Engineer: Which surface of the target does the binder cover?

Analyst: The target is a GNAT family acetyltransferase from Eubacteriales. The binder, a nanobody, lies along a helix, a neighbouring strand and the N-terminus. Every structure and outcome here comes from computation, with no affinity measured.

Engineer: The target sequence is MIERTDIFNINFYKKERFHGSYKGMHYRIEKYEPEEGDTVLRVTVWPGPYNFDTTPDEQKNCASYPFTEDGLTQVCDHLNEFYAAHFCN

The starting nanobody, numbered sequentially rather than by an antibody scheme, is QVQLVESGGGLVQAGGSLRLSCAASRSDLRVAVMGWYRQAPGKQRELVADILRTGFTNYADSVKGRFTIARDNAKNTAYLQMNSLKPEDTAVYYCNAAIRTRGYERLWGQGTQVTVSS

Structure prediction before any mutation:
Amino acid sequence: MIERTDIFNINFYKKERFHGSYKGMHYRIEKYEPEEGDTVLRVTVWPGPYNFDTTPDEQKNCASYPFTEDGLTQVCDHLNEFYAAHFCN
Amino acid sequence: QVQLVESGGGLVQAGGSLRLSCAASRSDLRVAVMGWYRQAPGKQRELVADILRTGFTNYADSVKGRFTIARDNAKNTAYLQMNSLKPEDTAVYYCNAAIRTRGYERLWGQGTQVTVSS
């Protein structure tokens, strides 16, 4: 299971992005500033073995959550729930 | 013990609509994922749609734009609104859920027949 502490705090994402993996599920967490609307956390998930740039876009699944500590808890939940739905079997 | 209680389904003419519901028998559970799979005669069971507790949805290409999945986390209930139904949507629809325990447990509903007549 991915732990909330594995993905850092909101201050990290003001300047950085994070790439991790869990049992074949790769993911990236980043700040995203859309043309319209508020800044969000964007989480992208894809199957291995390739990195984000090499992986075709049709294999990538993206979601957005509030750019807050609560939003990071939702990102952590998203990653574990997505794993349960699509990778845990 | 936890069960999935399904409702909805039945016979409808092409172009019509149906709404499926699926409720976990206990509302105090953490249900990570709820969704539907379907199986037509002679075909493999396929994912139709699912929805994470966080609200993230996923749809099979064949139903995008016609079906909408939603959930009520307080009631651990999911809904599948099926619009613009086609004869090829005819199948048994199975509710599925992943329940958070120490890990995850998968539960299946009994299945609901959906028949779309031409």
């Amino acid at each position: 299971m991915i732990e909330r502490t594995d993905i850092f705090n909101i201050n990290f994402y003001k300047k950085e992005r994070f790439h991790g993996s869990y049992k074949g599920m790769h993911y990236r967490i980043e700040k995203y500033e859309p043309e319209e609307g508020d800044t969000v956390l964007r989480v992208t998930v894809w199957p291995g073995p390739y990195n984000f740039d090499t992986t075709p876009d049709e294999q990538k699944n993206c979601a957005s959550y509030p750019f807050t500590e609560d939003g990071l808890t939702q990102v952590c939940d998203h990653l574990n729930e997505f794993y349960a739905a699509h990778f845990c079997n | 013990q936890v069960q999935l209680v399904e409702s909805g389904g039945g016979l409808v003419q092409a172009g019509g609509s149906l709404r499926l519901s699926c409720a976990a028998s206990r509302s105090d559970l953490r249900v990570a994922v709820m969704g539907w799979y379907r199986q037509a005669p002679g075909k493999q069971r396929e994912l139709v749609a699912d929805i994470l507790r966080t609200g993230f949805t996923n749809y099979a290409d064949s139903v995008k734009g016609r079906f909408t999945i939603a959930r009520d986390n307080a009631k651990n209930t999911a809904y599948l609104q099926m619009n613009s139904l086609k004869p090829e949507d005819t199948a048994v629809y199975y509710c599925n859920a992943a329940i958070r325990t120490r890990g995850y447990e998968r539960l299946w509903g009994q299945g609901t027949q959906v028949t779309v007549s031409s």

Each variant is compared with the best design so far, the parent sequence. What does changing A32L and V33I together do to binding?

Analyst: It severely impairs predicted binding. In the parent sequence these CDR1 residues rest against the target helix, A32 on E81 and V33 on A85. The variant has no reliable pose, and neither change can be blamed individually.

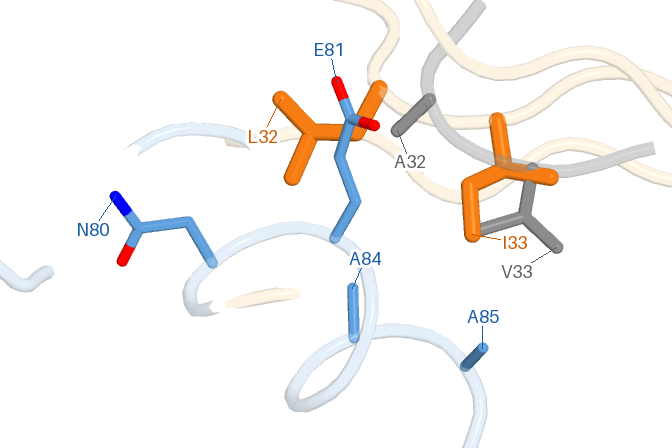
A32L and V33I near target E81 and A85, with old side chains gray, new ones orange and target residues blue. These views use one predicted model apiece and draw its polar contacts as dashes; the text goes by what most predictions agree on, which may be fewer bonds.

Engineer: Where does F56L stand relative to the parent sequence?

Analyst: Far behind in predicted binding. F56, in CDR2, lies against target A63, H78 and F82, spanning strand and helix. With leucine the placement becomes uncertain, suggesting that this patch needs a broad aromatic ring.

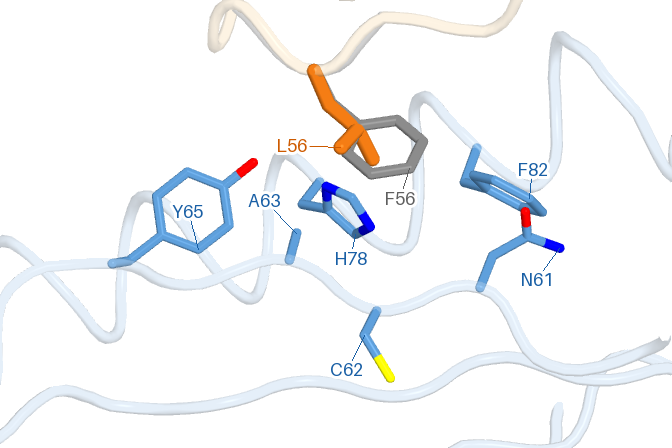
F56L laid onto the parent pose, near target A63, H78 and F82.

Engineer: If I introduce R30F and Y104D, does binding go down?

Analyst: No, it is predicted to hold steady. In CDR1, R30's salt bridge with target D77 gives way to a phenylalanine grazing E81. In CDR3, position 104 leaves target A84, and R100 leaves M1. Those contacts seem dispensable here, but the parent sequence stays.

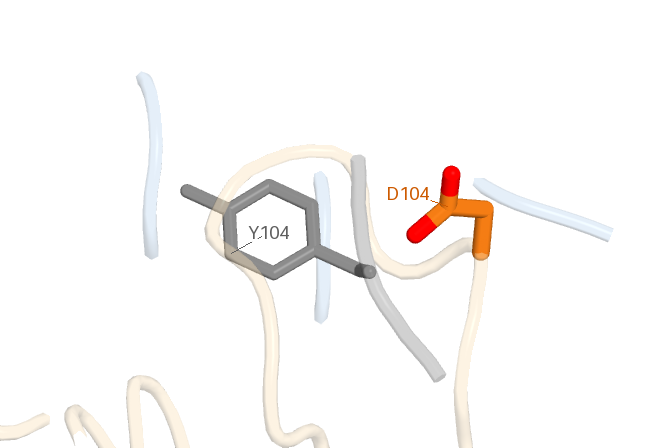
Y104D, with the old binder laid onto the new pose and no target residue close enough to draw.

Engineer: Does the variant with R30Q and V33W gain or lose affinity?

Analyst: It loses predicted affinity. Glutamine drops the bridge to target D77, while tryptophan covers A84 as well as A85. Binder D50 and N58 gain hydrogen bonds to target H86, but binder T54 loses its packing on D77 and H78 and its backbone bond to E81. The bulky ring may displace CDR2, though neither change is isolated.

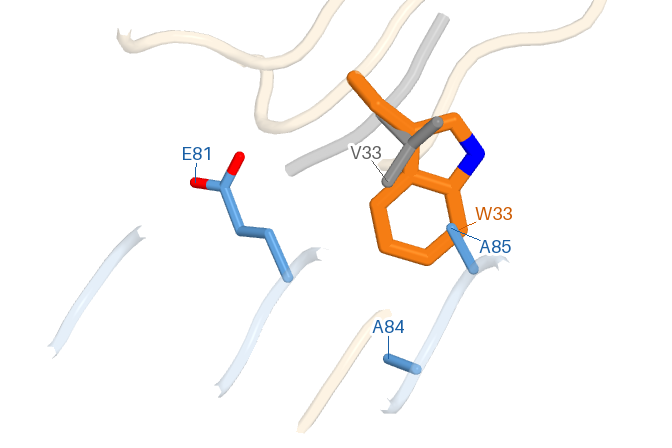
V33W beside target E81, A84 and A85.

Engineer: Does A32R improve binding?

Analyst: No, predicted binding declines sharply. Alanine's contact with target E81 gives way to no dependable pose at all. An acidic neighbour might seem to invite arginine, but a long, charged side chain is perhaps hard to accommodate here.

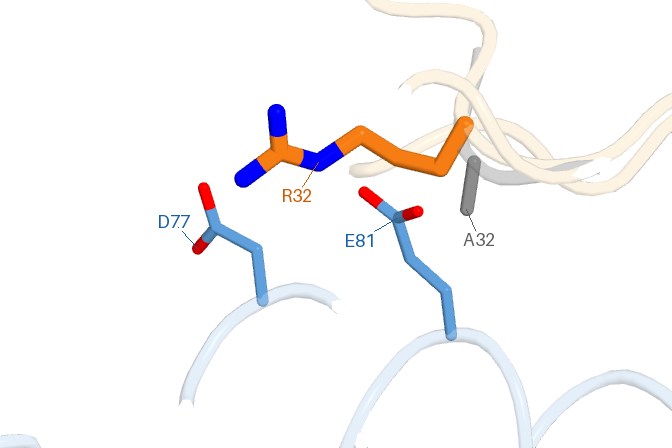
A32R near target D77 and E81.

Engineer: What does R100Y do?

Analyst: It enhances predicted binding. Tyrosine touches target M1, as arginine does, and binder Y104 now also reaches C88. An uncharged ring plausibly suits methionine's greasy side chain better. R100Y joins the parent sequence.

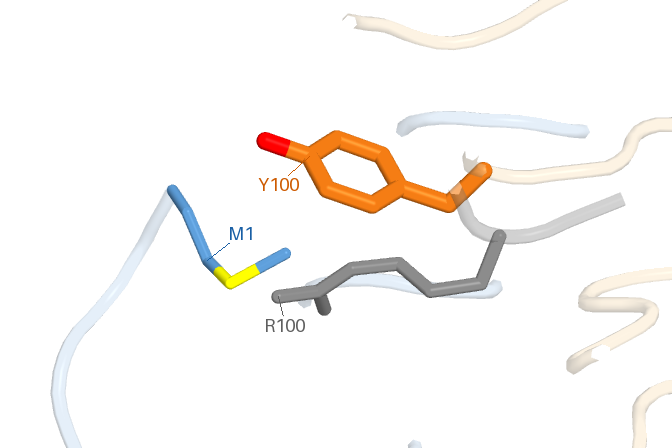
R100Y beside target M1.

Engineer: Where does Y104F stand?

Analyst: Level with the parent sequence in the prediction. The ring keeps target A84 and trades C88 for N80. Binder Y100 gains packing and a hydrogen bond with target E81, and D50 bonds to H86. The hydroxyl appears optional here, but with no net benefit, Y104 stays.

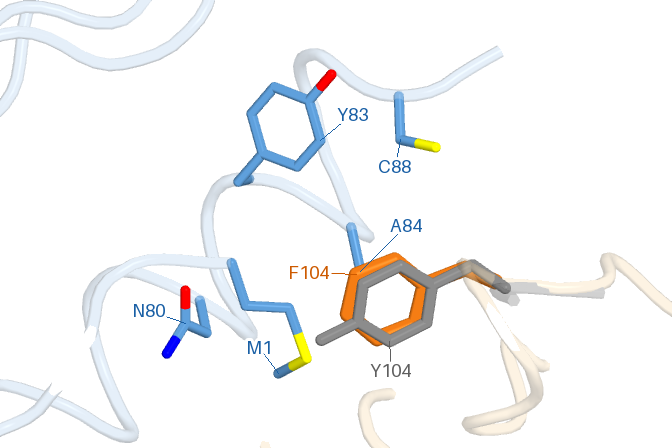
Y104F among target N80, A84 and C88.

Engineer: If I introduce L52V and R53K, does binding drop?

Analyst: Yes, steeply, according to the prediction. In the parent's CDR2, L52 nestles against target H78, E81 and F82, while R53 pairs with D77 and bonds to E81 through its backbone. The variant finds no convincing pose. Valine may be too short, but lysine could also contribute.

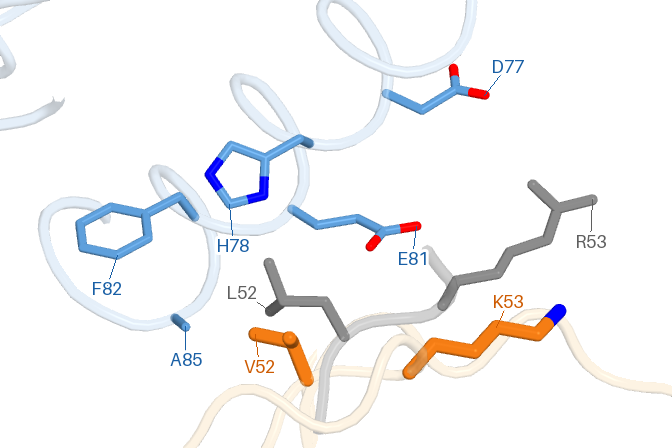
L52V and R53K near target D77, H78, E81 and F82.

Engineer: Does R53K with T54H gain or lose affinity?

Analyst: Neither, as modelled. Lysine keeps the backbone bond to target E81, but both binder salt bridges to D77 disappear, as does F56's contact with F82. Histidine preserves threonine's hydrogen bond to target Y65 and adds one to E81. Neither change is kept. Lysine's being tolerated here casts suspicion on L52V in the previous variant.

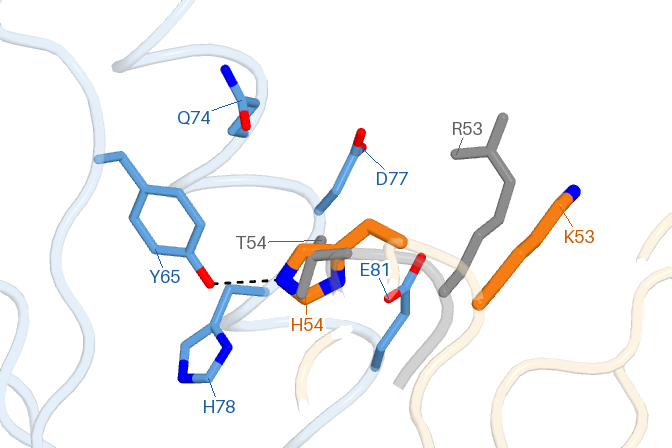
R53K and T54H near target Y65, D77, H78 and E81.

Engineer: Does Y100A improve binding?

Analyst: No, predicted binding declines. Alanine no longer reaches target M1, and binder Y104 slips off C88. This supports the idea that position 100 needs enough bulk to cover the methionine.

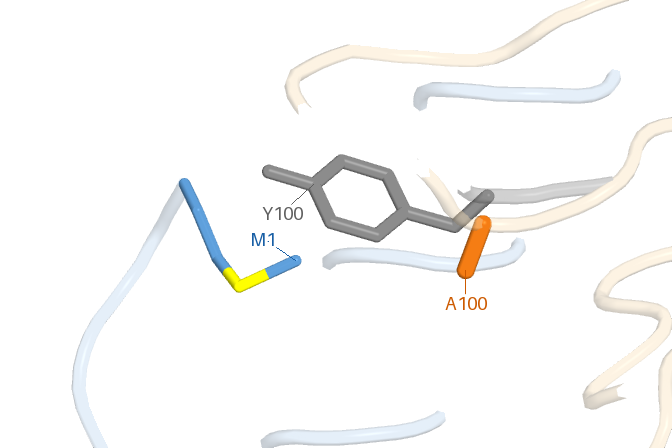
Y100A near target M1.

Engineer: What does A32L do alone?

Analyst: It greatly enhances predicted binding and enters the parent sequence. Leucine keeps alanine's contact with target E81 and extends to A84, while binder D50 gains a hydrogen bond to H86. It probably fills spare room against the helix. That makes V33I the suspect in the earlier pairing, although that variant also lacks R100Y.

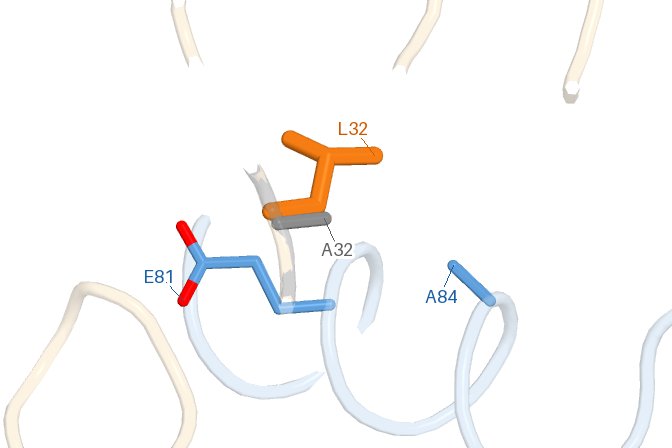
A32L against target E81 and A84.

Engineer: Where does the variant with R53S and N58M stand?

Analyst: Ahead in predicted binding, so both changes are carried forward. Serine gives up salt bridges with target D77 and E81, but hydrogen-bonds to E81 and retains the backbone bond. In CDR2, N58 only brushes target H86, whereas methionine lies against both H86 and F82, a sensible match for aromatic rings. Binder Y104 gains target M1 and a hydrogen bond to N80, while L32 loses A84 and L52 loses F82. The credit belongs to the pair.

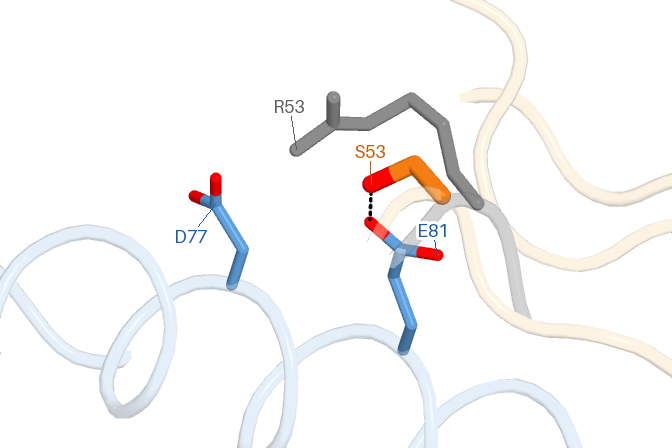
R53S near target D77 and E81.

Engineer: If I introduce L32I, does binding go down?

Analyst: Yes, predicted binding drops sharply. Both isomers touch target E81. Binder V33 now touches it too, and Y104 loses its hydrogen bond to N80. These shifts hardly explain so large a fall, though branching next to the backbone may fit poorly.

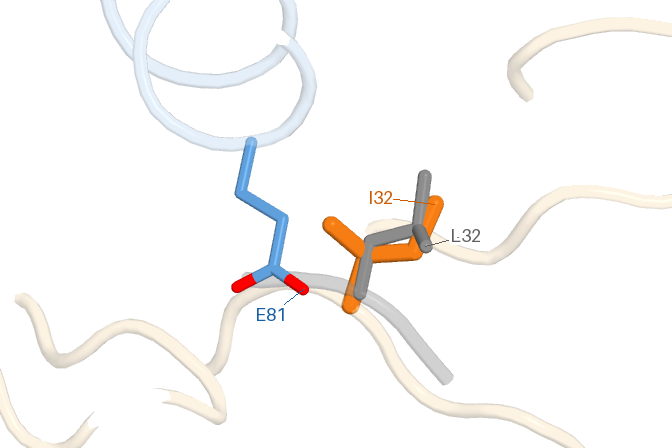
L32I beside target E81.

Engineer: Does R30H gain or lose affinity?

Analyst: The prediction shows neither gain nor loss. Histidine makes no lasting contact in place of the bridge to target D77, again suggesting that this charge pair adds little. R30 stays.

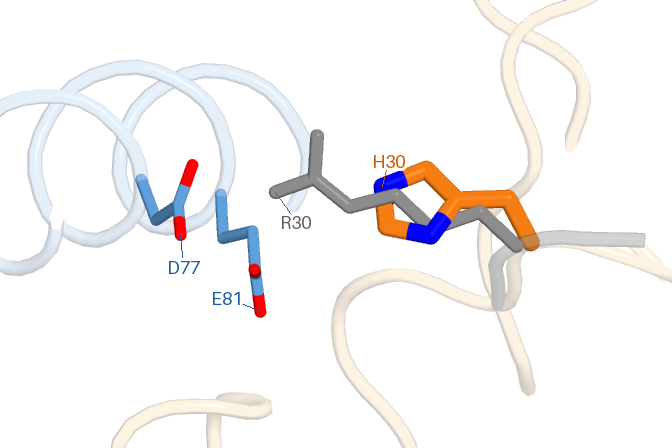
R30H near target D77 and E81.

Engineer: Does F56V improve binding?

Analyst: No, it declines in the model. Valine touches target A63 and Y65 on the strand but misses H78 and F82 on the helix, and binder T54 loses D77 and H78. As with leucine, a smaller aliphatic group seems unable to replace the ring.

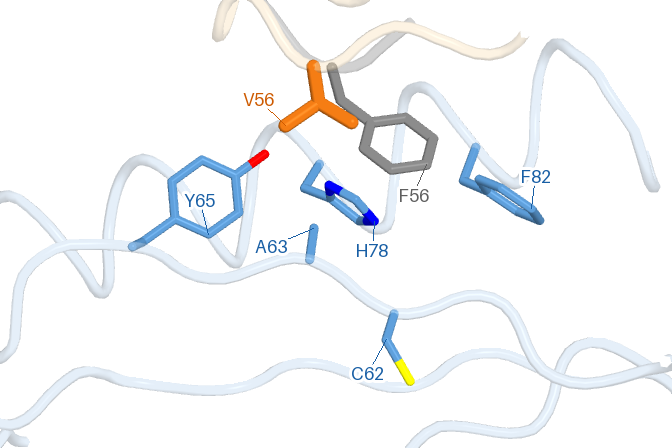
F56V among target A63, Y65, H78 and F82.

Engineer: What does D50P do?

Analyst: It impairs predicted binding. This CDR2 aspartate hydrogen-bonds to target H86, whereas proline merely rests on A85. The lost bond may be responsible, or proline may strain the backbone.

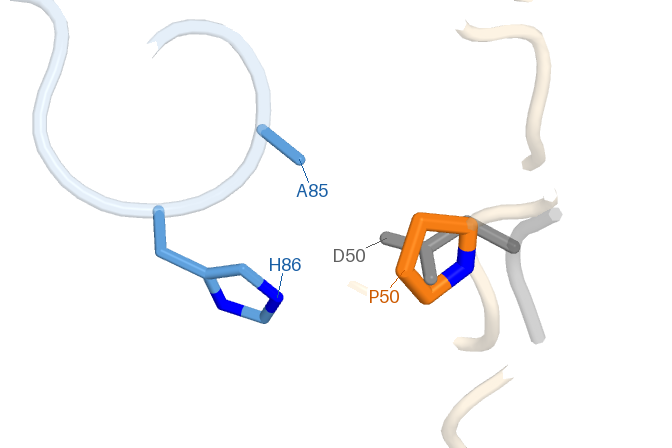
D50P near target A85 and H86.

Engineer: Where does R30K stand?

Analyst: Level in predicted binding. Lysine keeps the positive charge and the salt bridge with target D77, so the parent sequence is retained.

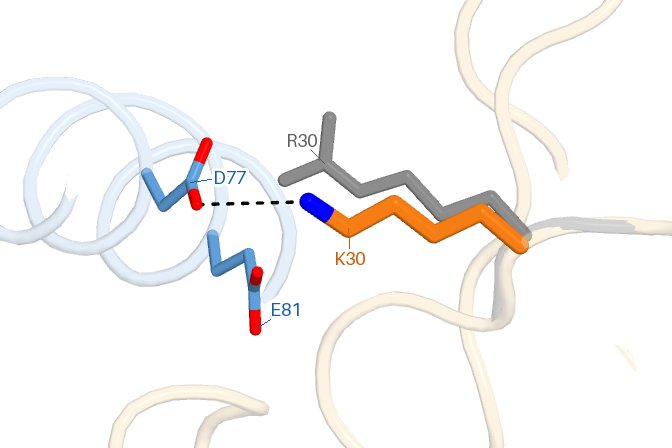
R30K near target D77 and E81.

Engineer: If I introduce Y100T and Y104G, does binding go down?

Analyst: Yes, it is predicted to drop. Threonine loses target M1. Glycine abandons Y104's packing on target M1, Y83, A84 and C88 and its bond to N80, and binder R106 loses its bond to A85's backbone. Removing both rings probably strips away much of CDR3's grip, though their shares cannot be separated.

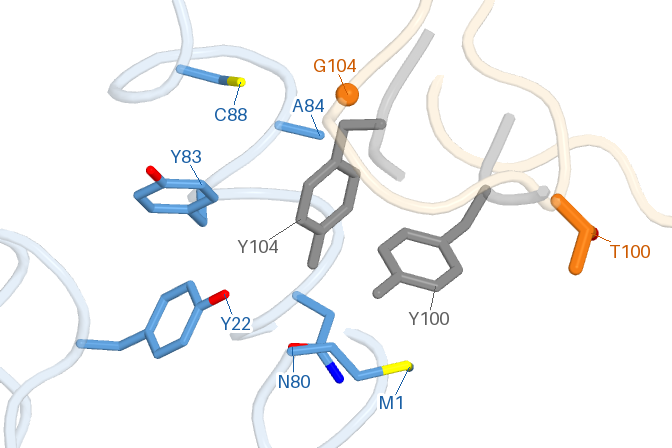
Y100T and Y104G near target M1, N80, Y83, A84 and C88.

Engineer: Which design is best overall?

Analyst: The one carrying A32L, R53S, N58M and R100Y. Its interface is confidently modelled, and its predicted binding is far better than the starting design's.

Its sequence is QVQLVESGGGLVQAGGSLRLSCAASRSDLRVLVMGWYRQAPGKQRELVADILSTGFTMYADSVKGRFTIARDNAKNTAYLQMNSLKPEDTAVYYCNAAIYTRGYERLWGQGTQVTVSS

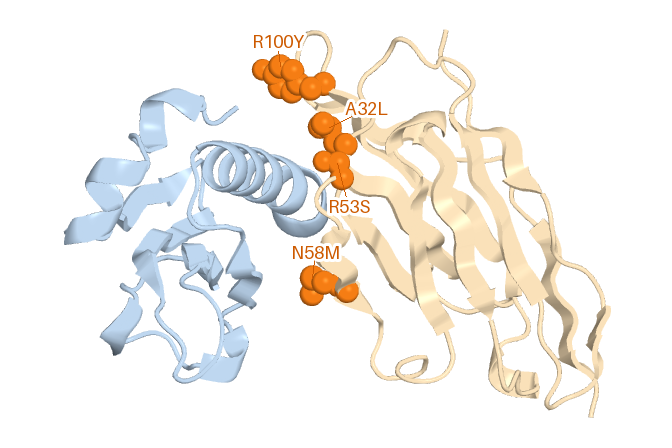
The final complex, with the target pale blue, the binder pale orange and side chains differing from the start as orange spheres.

Engineer: So what does this target want from a binder?

Analyst: The predictions favor close packing along its helix. On the binder, that means leucine at 32 against target E81, phenylalanine at 56 across A63, H78 and F82, and tyrosine at 100 on M1. They favor serine at 53 together with methionine at 58, and keeping V33, L52 and an aromatic ring at 104, though that evidence comes largely from paired changes. Binder D50, T54 and R106 supply hydrogen bonds to target H86, Y65 and the helix backbone, respectively. Salt bridges to target D77 appear optional, and position 30 is tolerant.

The predictions disfavor arginine or isoleucine at 32, proline at 50, smaller aliphatic residues at 56 and small ones at 100. Enlarging V33 or shortening L52 also looks risky.